User: The target is a PemK domain protein from Bacillus.

Target sequence: MSNHSKGDIWMYHDPDSGKRRPGIIVGYSGPNEFDVTIAKLSSQPPRTKFDLVLENWKEIELIKPSIVRTNKLYTINANRLIFKVGKIEGEQLKWITDSVVNYIIGESH

Starting nanobody, numbered sequentially like the target: QVQLQESGGGLVQAGGSLRLSCAASGRTISDYNMGWFRKAPGKEREFVAAITSIGDSTYYADSVKGRFAFSRDNAKNTVYLQMNSLKPEDTAVYYCVAVDLGSANPFSEKSYTYWGQGTQVTVSS

This is the structural model for those sequences.
Amino acid sequence: MSNHSKGDIWMYHDPDSGKRRPGIIVGYSGPNEFDVTIAKLSSQPPRTKFDLVLENWKEIELIKPSIVRTNKLYTINANRLIFKVGKIEGEQLKWITDSVVNYIIGESH
Amino acid sequence: QVQLQESGGGLVQAGGSLRLSCAASGRTISDYNMGWFRKAPGKEREFVAAITSIGDSTYYADSVKGRFAFSRDNAKNTVYLQMNSLKPEDTAVYYCVAVDLGSANPFSEKSYTYWGQGTQVTVSS
């Protein structure tokens, strides 16, 4: 069971809104773990420094310009993932995951 | 509002090193995402490196990763690009760039509001 990996963008059932929303997988504990941690994507303008602007949304098959809310984290069972929309990798993924870490540890800048 | 001045370019033999500096004036840069882009003749301008305001995290183009190191000195309002193991393919005009929005995408030249004049780096065989 390896249909998802870190950096994947999936549509999922959003527990806050009750709606289907896109999110990026930023963590999971391994192939035997059914839970994933996702960061919410949004089409709204950035409101905080943790709202990272994606410039390549068309290239990763998103319908409209998007941000990643790296401070809006959900740990959900993988069965709540509906379908894969795209993938972010490399330095862009590092940028996103670094922002999550900086949010958690309380960045000094 | 911020002015950027690059220095440290020049001619160097392949395998050599250079350190580029970018001094900022007008505003302190501690809250700025800073970057380096380069333009070689006949090529599109390309991303080289970025350092973000949050956490001073650094990011590099694949072609320079492991050879270049980006750092920030807030006390001197200056950023540095240490360029080691230089190759002829690194020959370009290097531009220092800045934006005061931490959420801006550091890899896109469109994200950056402020641009320096550029400094020439030439790597001979």

Expert: All structures and outcomes here are model predictions, not experimental measurements.

User: With the starting nanobody as the reference, what do K110R and S111N do? Both CDR3 residues only graze the target's E55.

Expert: The predicted effect is neutral, so the reference stays. R110 forms a salt bridge with E55 and N111 hydrogen-bonds to it. These bonds may be too exposed to water to add much.

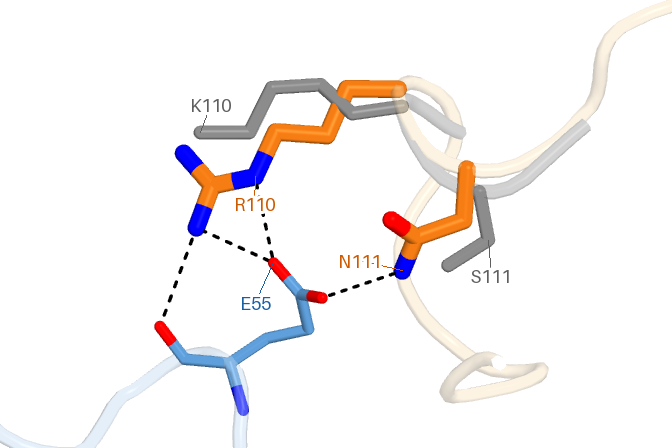
K110R and S111N beside target E55, with old side chains in gray, new ones in orange and target residues in blue. These views use one predicted model apiece and draw its polar contacts as dashes; the text goes by what most predictions agree on, which may be fewer bonds.

User: F107, in CDR3, rests against E91, Q92 and W95 on a target helix. What about F107W?

Expert: This variant is less likely to bind, by the model, and is dropped. W107 keeps Q92 and W95 but loses E91, and the binder's N105 loses its hydrogen bond to the backbone of target V53. Despite new CDR2 contacts, the larger ring probably disturbs the fit.

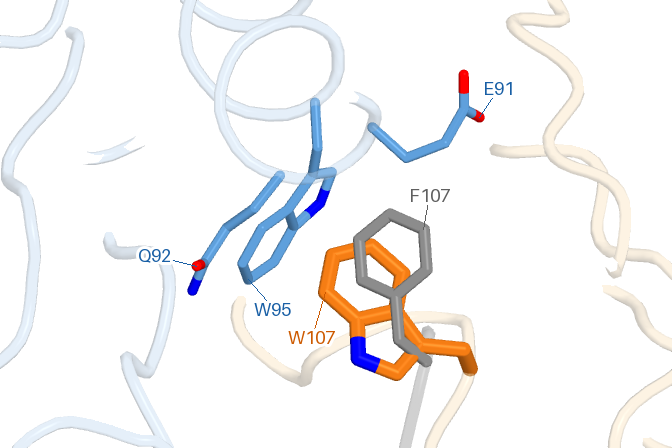
F107W with target E91, Q92 and W95.

User: And S53R with Y59R, both in CDR2? S53 brushes target H109, while Y59 lies against target E91, K94 and W95 and hydrogen-bonds to D98.

Expert: The pair is expected to hurt badly. The model finds no reliable placement for the binder. Losing the well-packed tyrosine is a plausible cause, though the two substitutions cannot be separated here.

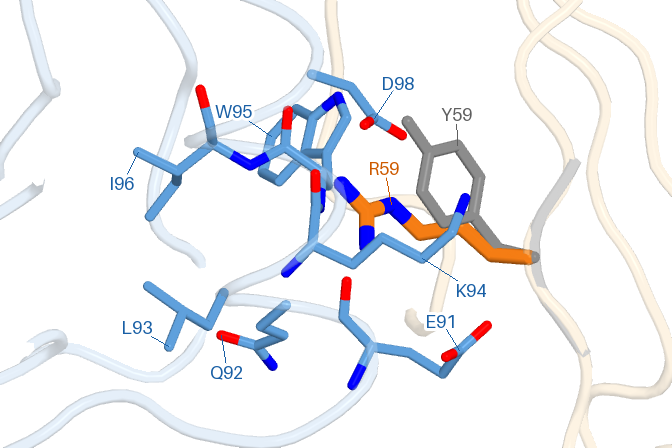
Y59R overlaid on the reference pose, with target residues including E91, K94, W95 and D98.

User: What if S53G alone removes the side chain near target H109?

Expert: The prediction hardly moves, and the serine stays. G53 makes no lasting contact. The binder's S103 gains contacts with target P46, T48 and D51, while its I54 and Y59 lose some packing, so the changes may cancel.

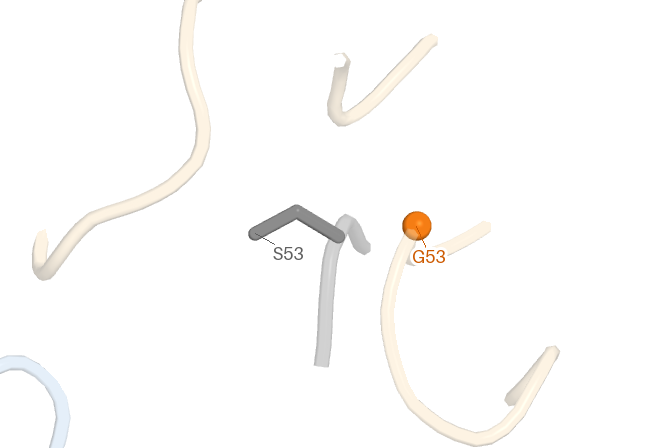
S53G, with no target residue close enough to draw.

User: N105, in CDR3, hydrogen-bonds to the backbone of target V53 and sits against E55 and W95. How does N105D fare?

Expert: It is more likely to bind, by the model, and becomes the reference. D105 keeps the packing but now hydrogen-bonds to the backbone of E55. An acid beside a glutamate looks unfavorable, yet a carboxylate is a good acceptor for a backbone NH, which may explain the gain.

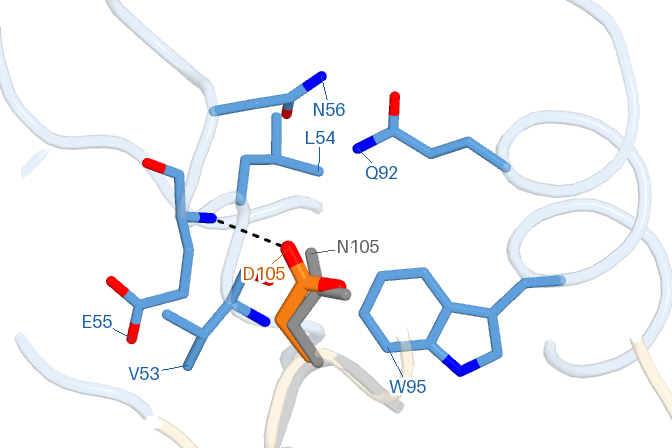
N105D with target V53, E55, W95 and their neighbors.

User: Nearby, the binder's S103 touches target K49 and pairs backbone to backbone with V53. What does S103T do?

Expert: The predicted effect is strongly negative, and the serine is kept. No dependable pose emerges. Threonine adds just a methyl group, but branching so near the main chain may crowd a spot where the two backbones meet.

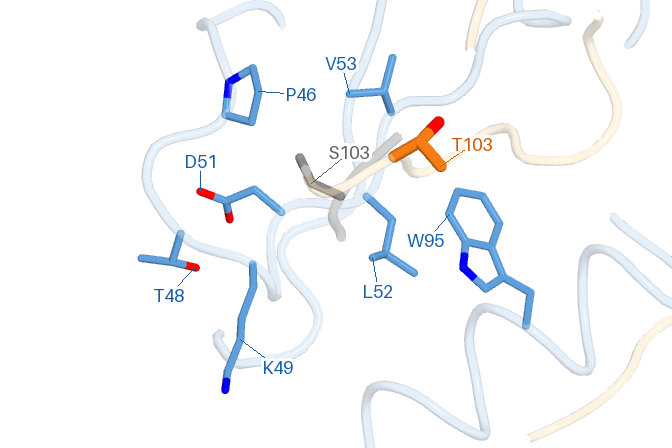
S103T overlaid on the reference pose, with target residues including K49, D51 and V53.

User: The binder's S53 has no stable target contact in this reference. What about S53H?

Expert: It is expected to neither help nor hurt, so it is not adopted. H53 also stays out of steady contact. With glycine and histidine both tolerated, this position seems to contribute little.

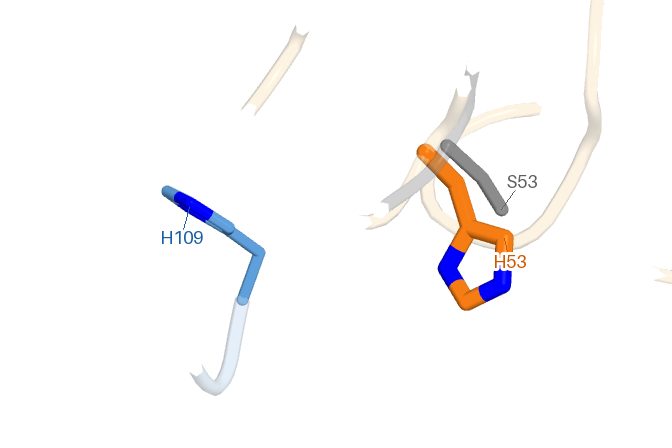
S53H near target H109.

User: How about F107Y, on the ring that meets target E91, Q92 and W95?

Expert: That variant is far less likely to bind, by the model, which cannot settle on a pose. The added hydroxyl may lack room or a bonding partner. Since tryptophan also scores below phenylalanine, the site appears to prefer the smaller, nonpolar ring.

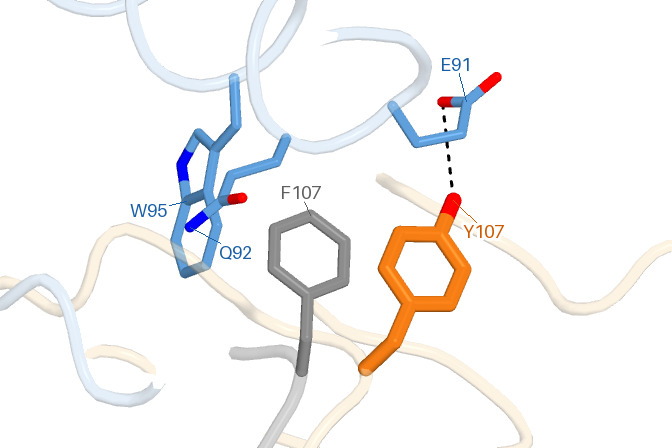
F107Y with target E91, Q92 and W95.

User: Take I54T with Y59E. In CDR2, I54 touches target K49, N102 and E107, and Y59 spans target E91, K94, W95 and D98.

Expert: Together they are expected to hurt severely, and no trustworthy complex is predicted. Both give up hydrophobic surface, and the new glutamate would sit near two target acids, E91 and D98. Either substitution could be responsible.

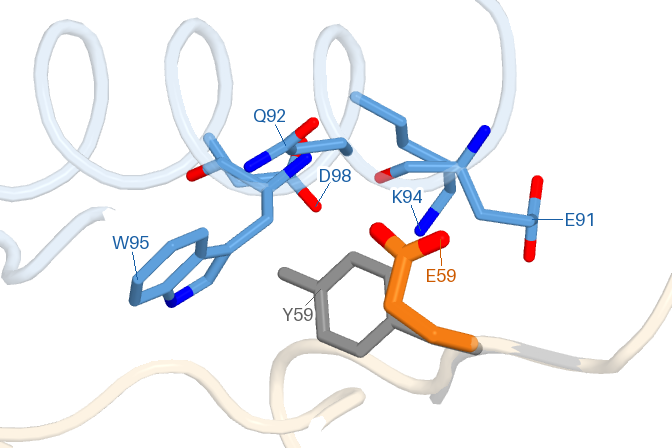
Y59E overlaid on the reference pose, with target E91, Q92, K94, W95 and D98.

User: What about T52M with G102P? T52 in CDR2 just reaches target W95, and G102 in CDR3 skims target K49.

Expert: The predicted effect is positive, and both join N105D in the reference. M52 still only grazes W95, but P102 now packs against K49. The binder's S103 trades K49 for P46 and hydrogen-bonds to the backbones of target T48 and D51.

Proline may stiffen the loop in a useful shape. However, neither substitution is tested alone, and the same S103 bonds appear with S53G without any gain.

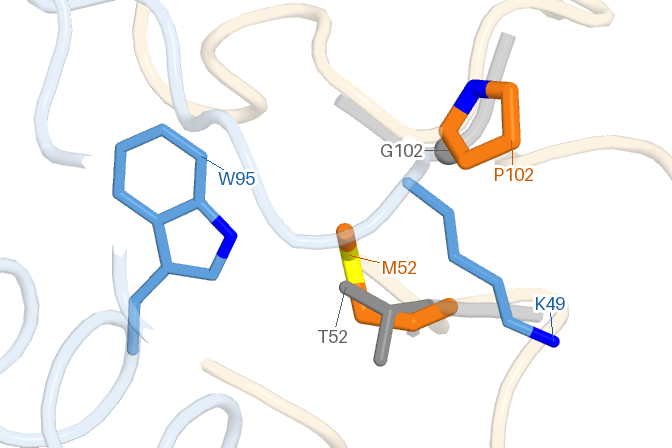
G102P and T52M with target K49 and W95.

User: Y32, in CDR1, has no lasting contact with the target. Does Y32L matter?

Expert: By the model, binding is about as likely as before, and the reference is unchanged. L32 makes no steady contact either, so the position probably lies outside the interface.

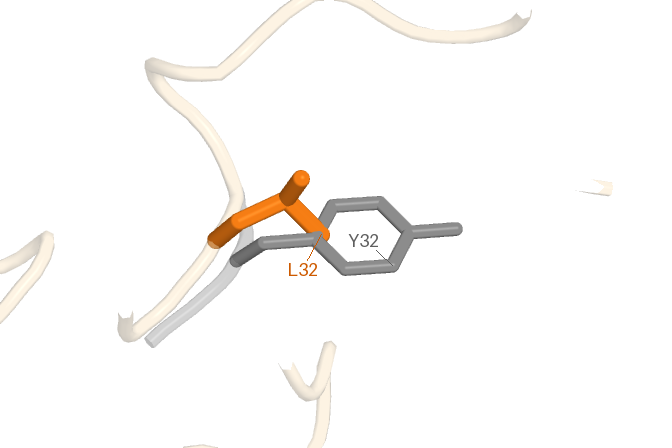
Y32L, with no target residue near enough to show.

User: And Y59D with S111Y? Y59 covers target E91, K94, W95 and D98, while S111 lightly touches target E55.

Expert: The model rates this variant much less likely to bind and gives it no reliable pose. A short acid cannot replace the ring's packing and may be repelled by E91 and D98, although the bulky Y111 could also contribute.

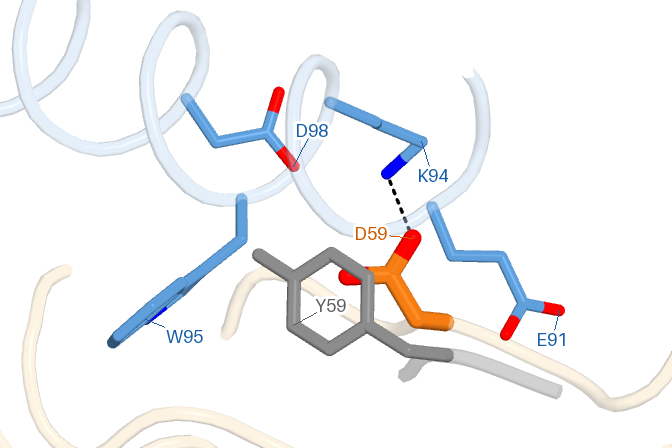
Y59D with target E91, K94, W95 and D98.

User: Consider Y59F with S103H. Y59 hydrogen-bonds to target D98 besides packing on the helix. S103 touches target P46 and bonds to the backbones of T48, D51 and V53.

Expert: A large negative effect is predicted. F59 keeps the packing but loses the D98 bond, which the binder's S57 picks up. H103 retains P46 and the V53 pairing but loses the bonds to T48 and D51. Each substitution removes a hydroxyl, and either loss may matter.

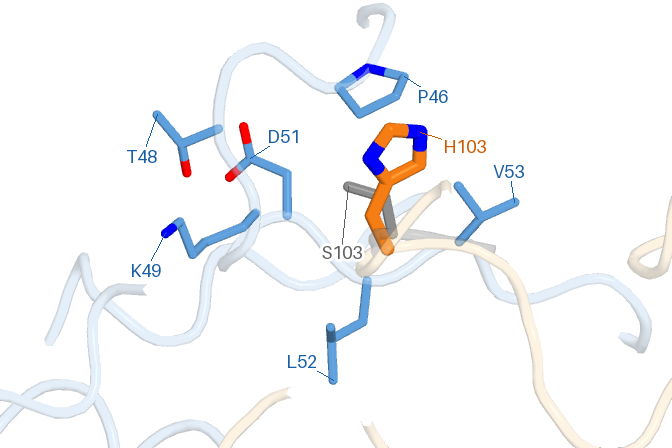
S103H with target residues including P46, T48, D51 and V53.

User: What does D100E do, at a CDR3 position with no stable target contact?

Expert: No real change is predicted, and the aspartate stays. E100 keeps the charge and still finds no steady partner on the target, which likely explains the indifference.

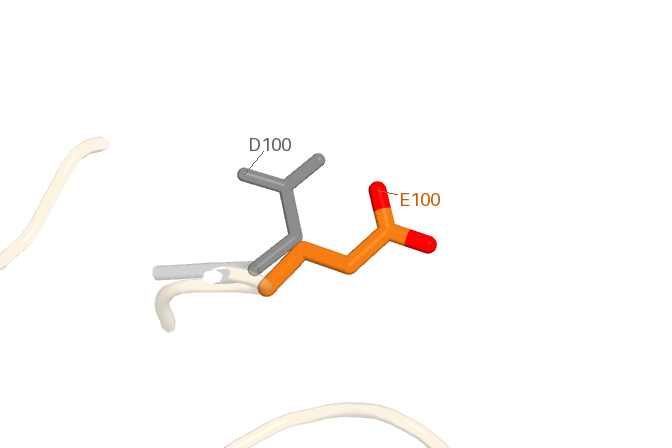
D100E, with no target residue within drawing range.

User: What about S103D with S111I? S103 meets target P46, T48, D51 and V53, and S111 sits at the edge of target E55.

Expert: This pair is expected to hurt a great deal. I111 packs against E55, and D103 touches K49 and keeps the V53 pairing, but the contacts with P46, T48 and D51 vanish. Aspartate cannot donate a hydrogen bond as serine does and may fit poorly, though its share of the loss is not isolated.

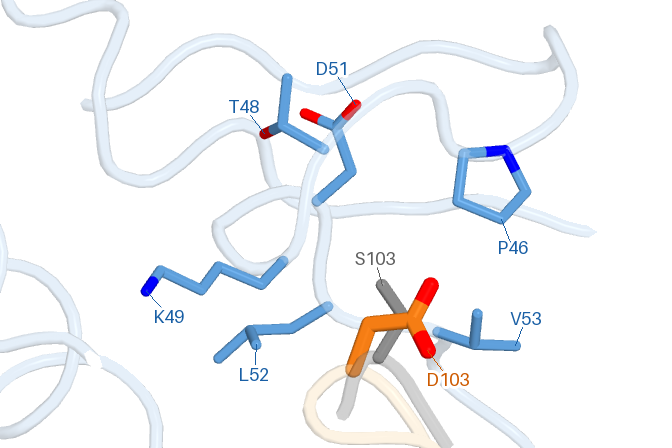
S103D with target residues including T48, K49, D51 and V53.

User: The binder's D105 bonds to the backbone of target E55 and lies against E55 and W95. How does D105R compare?

Expert: It is far less likely to bind, by the model. R105 touches target E55, N56 and W95 and hydrogen-bonds to Q92, but the E55 backbone bond is gone. The binder's S103 also loses target P46 and T48. A short acceptor seems to suit this site better than a long cation, despite the nearby acid.

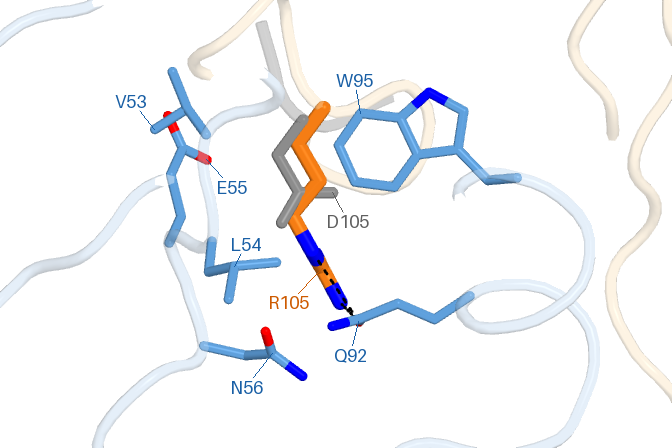
D105R with target residues including E55, N56, Q92 and W95.

User: And Y59R with S108K? Y59 sits on target E91, K94, W95 and D98, and S108 in CDR3 rests against target E55.

Expert: The predicted effect is heavily negative. R59 forms salt bridges with E91 and D98, while K108 has no steady contact. The binder shifts, its T58 and Y60 lose their backbone hydrogen bonds to target K94 and E91, and its K65 stops packing on E91. The new salt bridges apparently do not make up for that, whichever substitution drives the shift.

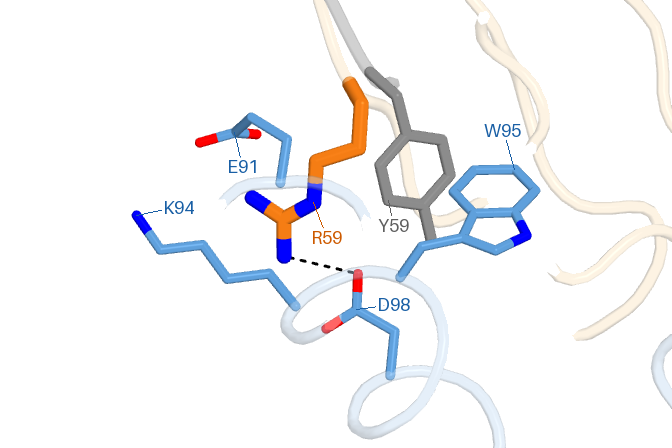
Y59R with target E91, K94, W95 and D98.

User: What about Y59M with P102Q? Y59 has those same helix contacts, and P102 leans on target K49.

Expert: They are expected to hurt sharply, so the reference stands. M59 keeps the packing without the D98 bond. Q102 touches target K49 and L52 and pairs with the V53 backbone. The binder again shifts, losing the same T58, Y60 and K65 contacts. The recurrence suggests that a ring at 59 helps hold the pose, though losing the proline may also count.

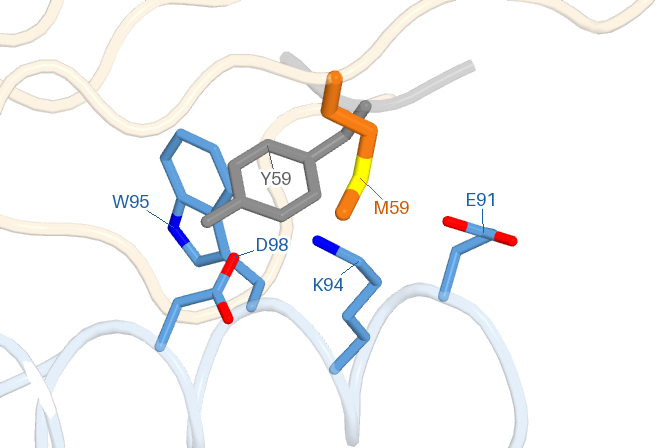
Y59M with target E91, K94, W95 and D98.

User: Which design comes out best overall?

Expert: The one carrying T52M, G102P and N105D. By the model, it is far more likely to bind than the starting nanobody, and its interface is predicted with confidence.

Its sequence is: QVQLQESGGGLVQAGGSLRLSCAASGRTISDYNMGWFRKAPGKEREFVAAIMSIGDSTYYADSVKGRFAFSRDNAKNTVYLQMNSLKPEDTAVYYCVAVDLPSADPFSEKSYTYWGQGTQVTVSS

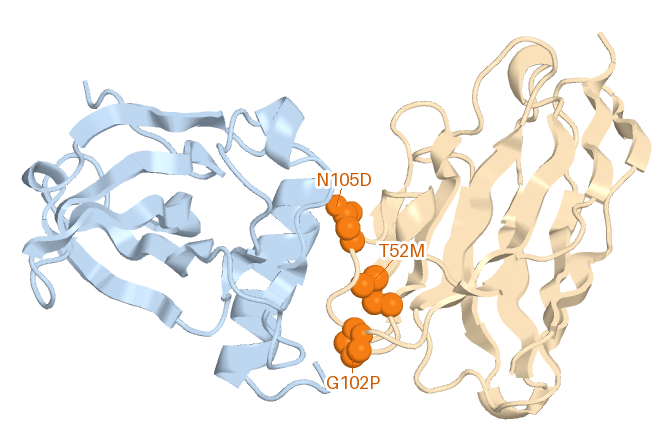
The final complex, with the target in pale blue, the binder in pale orange and side chains that differ from the start as orange spheres.

User: What does this target want from a binder?

Expert: The predictions favor a close fit on two neighboring surfaces. On the target helix from E91 to D98, the binder's Y59, P106 and F107 gather around W95, supported by backbone bonds from T58 and Y60 and a salt bridge from K65 to E91. Position 107 does best as phenylalanine. Position 59 appears to want tyrosine, for its ring and its bond to D98, though every replacement comes with a second substitution.

Along the target stretch from P46 to E55, the predictions favor small side chains that bond to the backbone: serine at binder position 103 and aspartate at 105. Proline at 102, adopted together with methionine at 52, joins I54 against target K49, while the binder's S108 and K110 meet target E55.

They argue against extra bulk at binder positions 103, 105 and 107, and against choosing arginine or lysine simply because a target acid is close. The single substitutions at binder positions 32, 53 and 100 make little predicted difference.